Biochemist: How does a binder grip a loop rich in glycine, where there are few side chains to hold and much of the available chemistry is backbone? That is the problem at this site on the phosphohistidine phosphatase SixA, from Pseudomonadota.

The target sequence is: MRLTLWRHGEAAHSRPDSERSLTEHGRRHVQASLDLYRSACHQGGLSLPTSCVHSPYMRTHQTASLIASDLGLPEIMAHDGLAPGHADYVAGEFLSDEPGHQLVVGHQPYLSQLIDVWCDTAAHTSLSPSGFAIIELTAPCRGGGELLHHAPEGYLL

The starting design, a 63-residue minibinder, is: LLIMGGFSDAEIEARARGNPEAERVFQEAVRIDESAGDDERLRREAHRLRLKALYILEKAAQQ

This is the structural model for those sequences.
């Protein structure tokens, strides 16, 4: 299956942490990064995502909603296994059972950990807010994936 | 001992017996290798498919 791992956009400093909303700058940065994302998929011969899963946190929900609206995805799904502080992201409980390209909107540091473990790399594949990576994942284990594209900052405004 | 994924093809095949999904994935890996020649991309794909077969077998053993 193919994955896009997308770090949520810039969020406001408010309480409780799970309810922090995207800033206006964060929304614009996600939208600008979508243009880069479409270009990267086109140039790489990669189909766009057909499904989306996100963390239950507000900032990931809002990021996923902006992306899904632009890509024409009918639904997005929250998954508790993508929340901060989950015990085992590498097992991939959030992964779709369907063949295709899944968009995953989540948090650091676990997104970089997934890339480094699945693609078996010591590069520390960084992601700033609205950064994304595209992976071909054959199995959710060490070395079971291949990194196809990496935009560590998305499209900086 | 230099075995891809820590298991030989004979070990993977033996473990896959009775698991149709793991057997299909393993046989696809073997088929790709037989046709790959010097194509390193196809060899890497075949290797990842062997890892997938082992992952399926590990998941089944935890049930």
């Amino acid at each position: 299956m193919r994955l896009t791992l997308w770090r949520h956009g810039e969020a406001a400093h408010s309480r409780p942490d799970s309810e922090r909303s995207l800033t206006e700058h964060g929304r614009r940065h996600v939208q600008a990064s979508l243009d880069l994302y479409r270009s990267a998929c086109h140039q790489g011969g990669l189909s766009l995502p057909t499904s989306c899963v996100h963390s239950p946190y507000m900032r990931t929900h809002q990021t996923a909603s902006l992306i899904a609206s632009d890509l024409g995805l009918p639904e997005i799904m929250a998954h508790d296994g993508l929340a901060p502080g989950h015990a085992d992201y590498v097992a991939g409980e959030f992964l779709s059972d369907e063949p295709g390209h899944q968009l995953v909107v989540g948090h650091q540091p676990y997104l970089s950990q997934l890339i480094d473990v699945w693609c078996d790399t010591a590069a520390h594949t960084s992601l700033s807010p609205s950064g994304f990576a595209i992976i071909e994942l054959t199995a959710p284990c060490r070395g079971g994936g291949e990194l196809l594209h990496h935009a560590p900052e998305g499209y900086l405004l | 001992l230099l075995i891809m994924g820590g298991f030989s093809d004979a070990e993977i095949e033996a473990r896959a017996r009775g698991n149709p999904e793991a057997e299909r994935v393993f046989q696809e890996a073997v088929r790709i290798d037989e046709s790959a020649g010097d194509d390193e991309r196809l060899r890497r794909e075949a290797h990842r498919l062997r890892l997938k077969a082992l992952y399926i077998l590990e998941k089944a053993a935890q049930q």

Structural biologist: All the structures and binding effects here come from computation, not measurement. Each trial mutates the best design so far, the parent, and is compared with it.

Biochemist: The first trial is Arg48Ala/Leu51Val, in the binder's third helix. What happens?

Structural biologist: By the model, it is less likely to bind. Both side chains shrink and a positive charge disappears, but neither this variant nor the starting design has a reliable position on the target, so I cannot point to a lost contact.

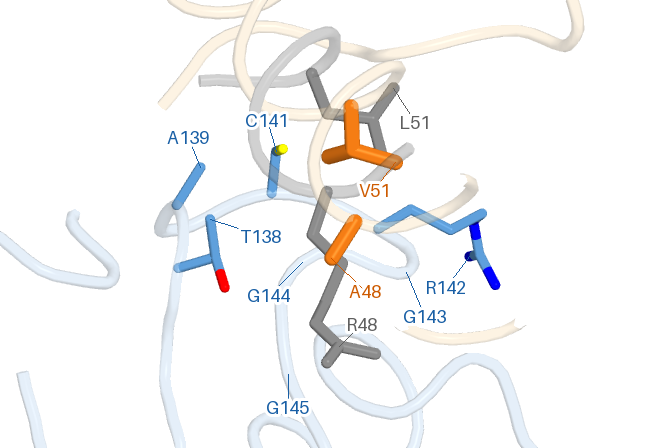
Arg48Ala/Leu51Val, with old side chains in gray, new ones in orange and target residues, including Thr138, Cys141 and Gly144, in blue. These views use one predicted model apiece and draw its polar contacts as dashes; the discussion ignores those that don't recur across predictions.

Biochemist: What about Leu49Tyr/Lys52His, on the same helix?

Structural biologist: The predicted chance of binding falls. Two flexible side chains give way to aromatic rings with polar groups. The binder's placement stays uncertain, and the effects of the two mutations cannot be separated.

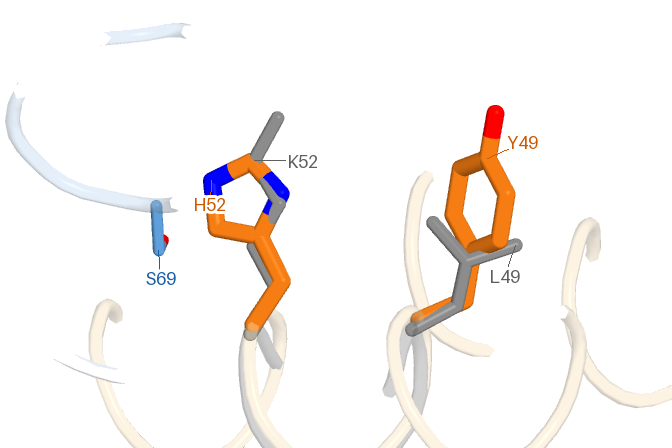
Leu49Tyr/Lys52His with target Ser69, the old binder overlaid on the new pose.

Biochemist: And Arg48Lys/Leu49Phe/Leu51Ser/Tyr55Gln?

Structural biologist: This too is less likely to bind in the model. Position 48 keeps its charge and 49 gains a ring, while 51 and 55 lose nonpolar surface. That loss could matter, but there is no dependable interface to check it against.

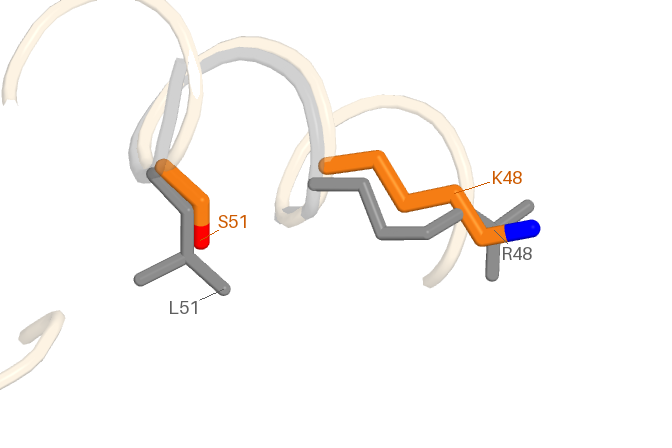
Arg48Lys and Leu51Ser, with the old binder overlaid on the new pose.

Biochemist: What does Arg48Asp do alone?

Structural biologist: It lowers the modelled likelihood of binding. A long, positive side chain becomes short and negative. The cost belongs to position 48, though without a trustworthy pose I cannot say whether charge, reach or aspartate's poor fit in helices is responsible.

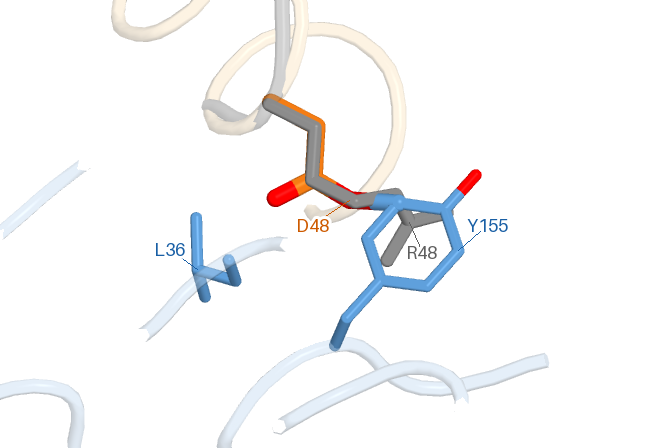
Arg48Asp with target Leu36 and Tyr155, the old binder overlaid on the new pose.

Biochemist: How does Arg48Lys/Leu49Ser/Leu51Met/Tyr55Leu fare?

Structural biologist: The model rates it less likely to bind than the parent. Here 51 and 55 are hydrophobic and 48 stays positive, while 49 becomes small and polar. The binder still finds no clear placement, so contacts offer no explanation.

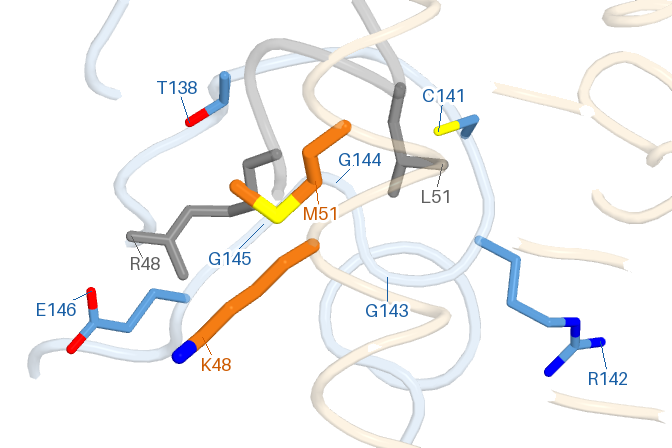
Arg48Lys and Leu51Met with target Thr138 and the stretch from Cys141 to Glu146.

Biochemist: And Arg48Lys/Leu49Ser/Lys52Tyr/Tyr55Phe?

Structural biologist: Binding is again predicted to be less likely. Alongside the same mutations at 48 and 49, position 52 trades its charge for a ring and 55 loses its hydroxyl. The pose is too uncertain to single out any of them.

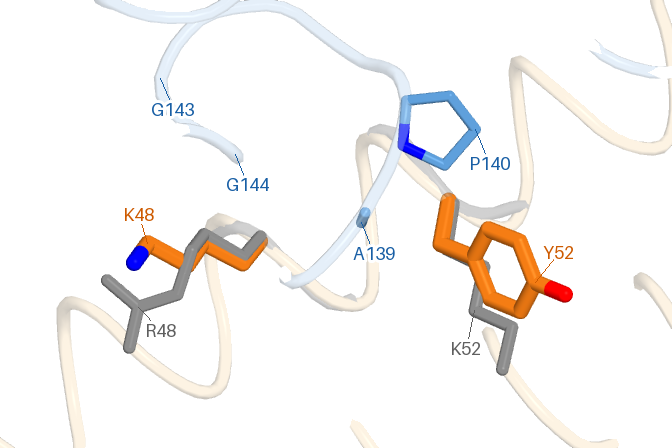
Arg48Lys and Lys52Tyr with target Ala139, Pro140, Gly143 and Gly144, the old binder overlaid on the new pose.

Biochemist: What comes of Arg48Lys/Tyr55Ile?

Structural biologist: A design less likely to bind, by the model. Lysine offers fewer hydrogen bonds than arginine, and branched isoleucine lacks tyrosine's flat face. Either might contribute, but the docking remains unresolved.

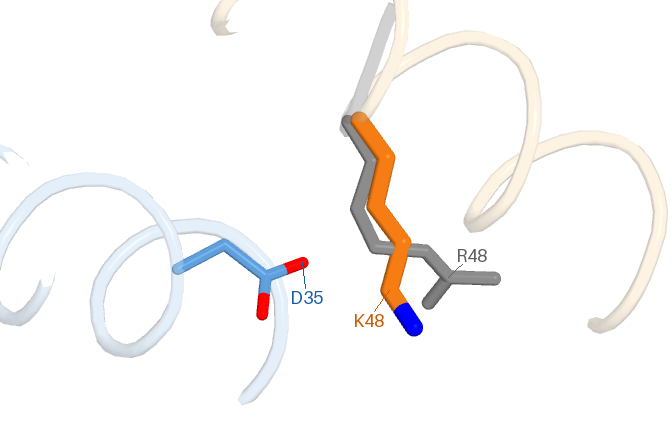
Arg48Lys with target Asp35, the old binder overlaid on the new pose.

Biochemist: And Arg48Gln/Leu51Phe?

Structural biologist: The computed prospect of binding drops. Glutamine keeps position 48 polar but removes its charge, and phenylalanine adds rigid bulk at 51. There are no reliable contacts to compare.

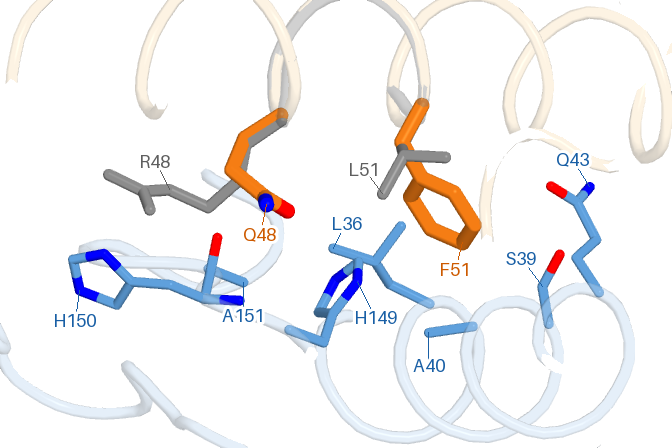
Arg48Gln/Leu51Phe with target residues including Leu36, Gln43 and His150, the old binder overlaid on the new pose.

Biochemist: What about Arg48Ala by itself?

Structural biologist: It is less likely to bind, according to the model. Alanine suits helices, so I infer that something in arginine's side chain is useful, although no settled pose shows what. The starting design is still the parent.

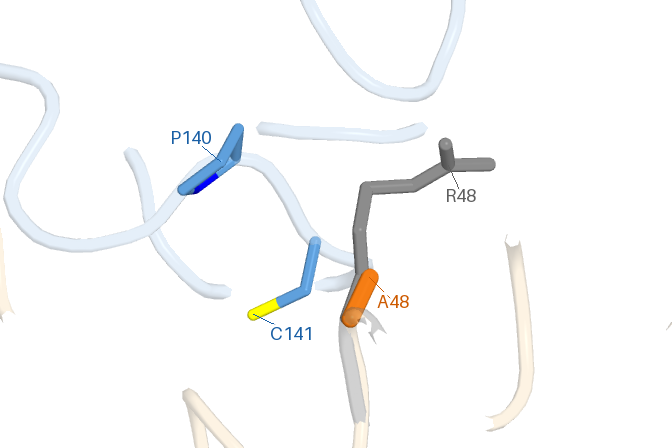
Arg48Ala with target Pro140 and Cys141, the old binder overlaid on the new pose.

Biochemist: What does Ile3Asp do, in the binder's N-terminal loop?

Structural biologist: It makes binding more likely in the model, and this design becomes the parent. The binder now has a defined position, with its Met4 against target Cys141 and its Lys52 against target Thr138. Asp3 itself makes no consistent contact, so its contacts do not explain the gain. A carboxylate may simply suit this loop better than a hydrophobic group.

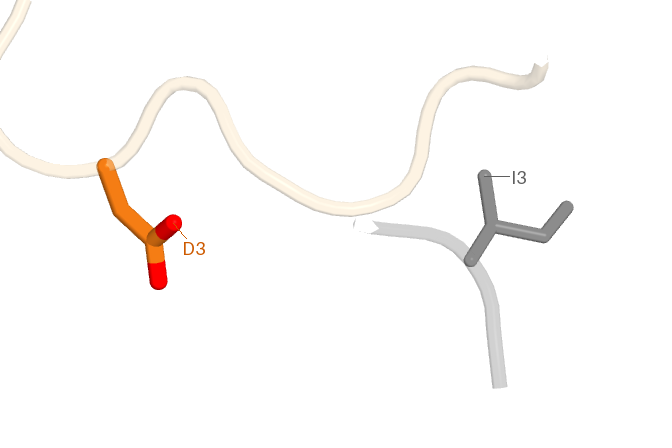
Ile3Asp, with the old binder overlaid on the new pose.

Biochemist: How about Leu1Ser/Met4Phe/Lys52Arg/Leu57Val, spanning that loop and the third helix?

Structural biologist: The model finds it more likely to bind, and all four mutations carry forward. Ser1 rests against target Val90, whereas Leu1 had no regular partner. Phe4 takes over methionine's packing against target Cys141. Arg52 keeps lysine's contact with target Thr138 and adds a hydrogen bond to its backbone. Position 57 has no lasting contact either way. Arginine is well suited to donating to backbone carbonyls, and a ring can pack well beside cysteine, but no single mutation can take the credit.

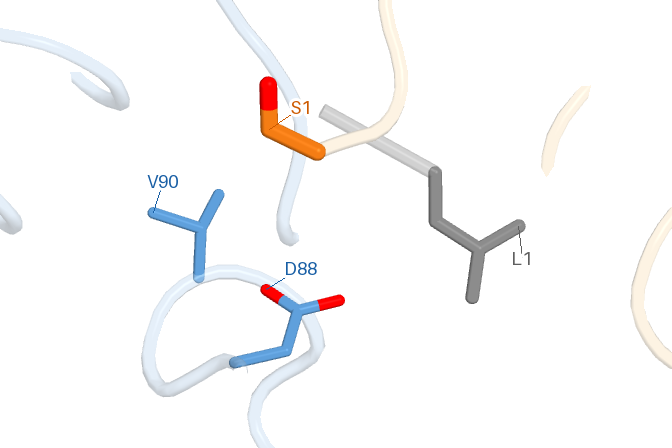
Leu1Ser with target Asp88 and Val90, the old binder overlaid on the new pose.

Biochemist: And Gly5His, in the N-terminal loop?

Structural biologist: The predicted likelihood of binding rises, so His5 stays. Neither residue steadily touches the target. Replacing glycine restricts the backbone, which might help organize the neighbouring residues that do, but that is only an inference.

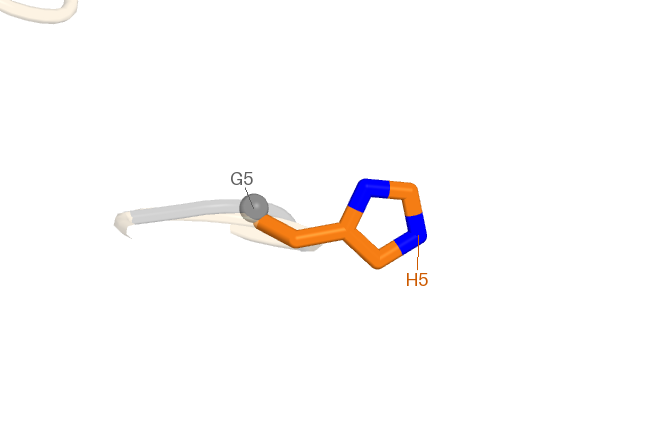
Gly5His, with no target residue near enough to be drawn.

Biochemist: What happens with Leu2Gly/Arg52Leu?

Structural biologist: By the model, it is far less likely to bind. In the parent, Leu2 in the loop shares a backbone-to-backbone hydrogen bond with target Arg142; Gly2 only grazes Cys141 and Arg142. On the helix, Leu52 lies against target Thr138 and Ala139, but its side chain cannot make arginine's hydrogen bond. Binder Ser1 also loses its packing with target Val90, as does binder Asp3 with target Arg142.

A new salt bridge from binder Arg44 to target Glu146 and a hydrogen bond from binder Arg48 to target Thr138 do not compensate. Glycine has the atoms for the lost backbone bond, so its flexibility may be loosening the loop. Since both mutations arrive together, either could account for much of the drop.

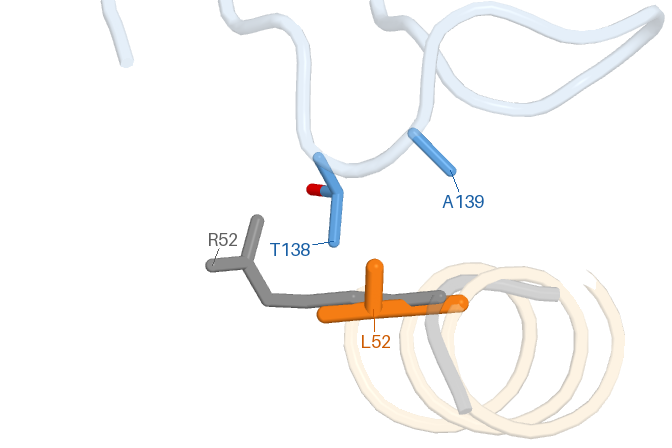
Arg52Leu with target Thr138 and Ala139.

Biochemist: And Arg48Gln alone, on the same parent?

Structural biologist: Binding becomes less likely in the prediction, so arginine stays. Arg48 lies along target Thr138, Gly144 and Gly145 and forms a salt bridge with Glu146. Gln48 still touches Thr138 and Gly144 and hydrogen bonds to the backbone of Gly143 and Gly145, but being neutral it loses the salt bridge. Binder Arg44 pairs with Glu146 instead. I infer that reach and positive charge together at 48 are worth more than these replacements.

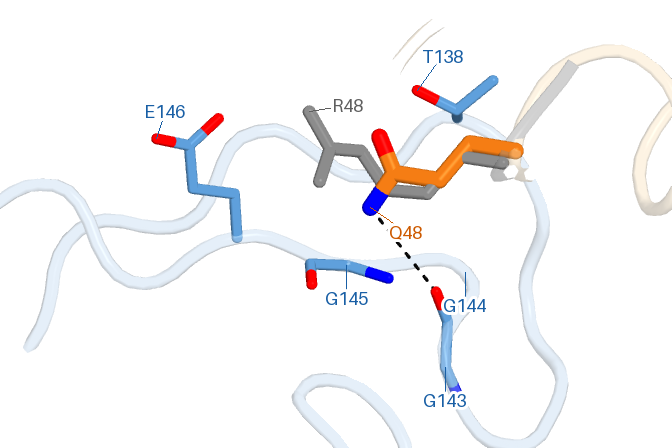
Arg48Gln with target Thr138, Gly143, Gly144, Gly145 and Glu146.

Biochemist: What about Glu45Lys/Glu58Tyr, also in the third helix?

Structural biologist: That design is more likely to bind, by the model, and becomes the parent. Neither position has a stable target contact before or after, and binder Ser1 loses its contact with target Val90, so the interface does not explain it. Removing two negative charges and adding a positive one might suit the approach to target Glu146, or might affect the helix itself.

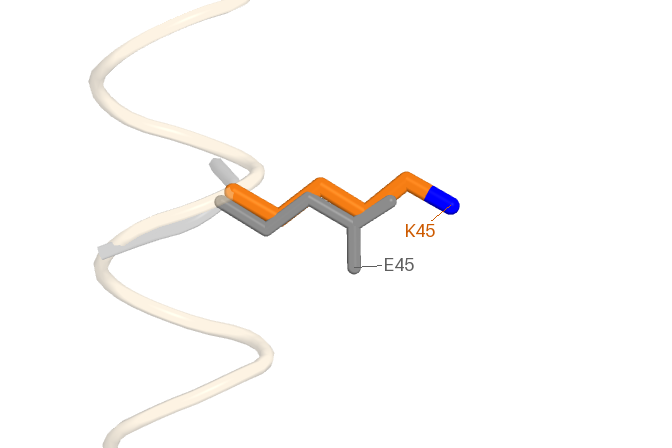
Glu45Lys, with no target residue within drawing distance.

Biochemist: How does Glu34Arg fare, in the second helix?

Structural biologist: The modelled chance of binding is about the same, and the parent stands. Neither side chain engages the target consistently. The result argues against added positive charge being helpful just anywhere.

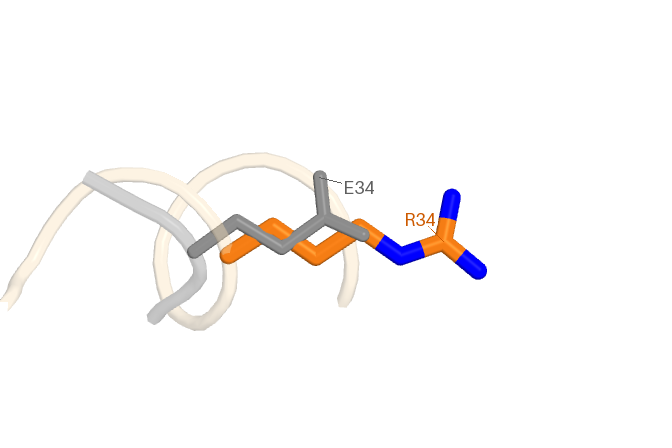
Glu34Arg, shown without nearby target residues.

Biochemist: And Arg44Gly, in the third helix?

Structural biologist: It is about as likely to bind as the parent, by the model, and is not kept. Arg44 reaches target Glu146 in two discarded variants, but it has no regular partner in this parent, and neither does glycine. That may be why the side chain is dispensable.

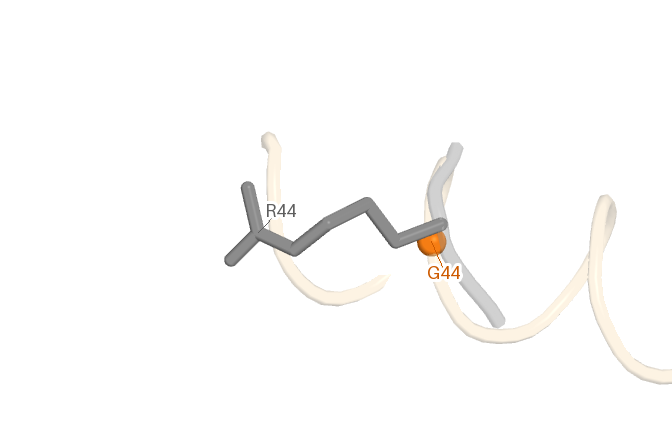
Arg44Gly, with no target residue close enough to show.

Biochemist: What does Asp39Asn do, in the loop before that helix?

Structural biologist: It leaves the predicted likelihood of binding essentially unchanged, so Asp39 remains. The mutation removes a charge while preserving size, at a position where neither residue maintains contact with the target.

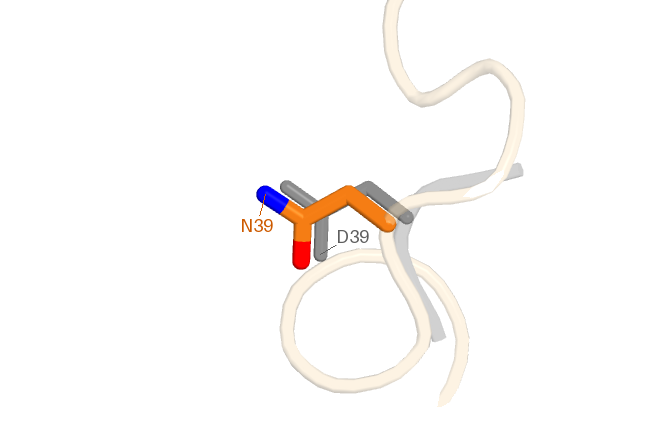
Asp39Asn, with no target residue near enough to appear.

Biochemist: Which design is best overall?

Structural biologist: The one carrying Leu1Ser/Ile3Asp/Met4Phe/Gly5His/Glu45Lys/Lys52Arg/Leu57Val/Glu58Tyr. By the model it is far more likely to bind than the starting design, and its interface is predicted with confidence.

Its sequence is: SLDFHGFSDAEIEARARGNPEAERVFQEAVRIDESAGDDERLRRKAHRLRLRALYIVYKAAQQ

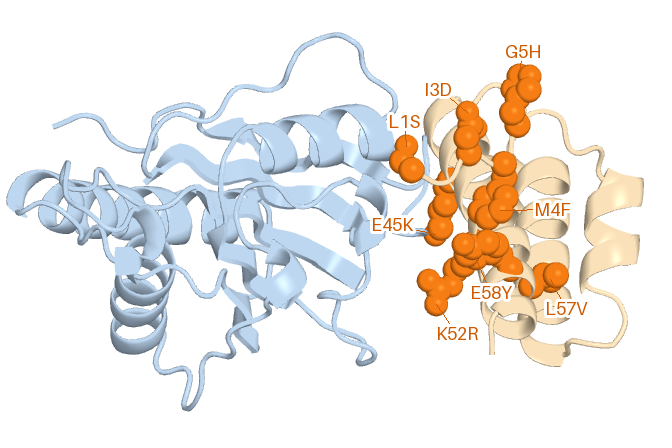
The whole final complex, with the target in pale blue, the binder in pale orange and side chains that differ from the start as orange spheres.

Biochemist: So what does this target want from a binder?

Structural biologist: The predictions favor holding the target's stretch from Thr138 to Glu146 with both a loop and a helix. In the binder's loop, Leu2 and Phe4 put hydrophobic side chains against target Cys141. Target Arg142 is held through a backbone hydrogen bond with Leu2 and through packing and a salt bridge with the acidic Asp3.

On the third helix, they favor arginine at 48, long enough to lie along the target's glycines and pair with Glu146, and arginine at 52, to hydrogen bond to the backbone of Thr138. Nonpolar Leu51 covers target Cys141 and Gly143, and aromatic Tyr55 meets target Pro140. The preferences at binder positions 2, 4, 51, 52 and 55 are less certain, since none is mutated alone.

The predictions argue against shortening or neutralizing Arg48, and most strongly against combining glycine at 2 with leucine at 52. Positions 34, 39 and 44 tolerate the mutations tried. Where this target offers few side chains, the favored binder bonds to its backbone, packs closely around it and pairs with the charges that are there.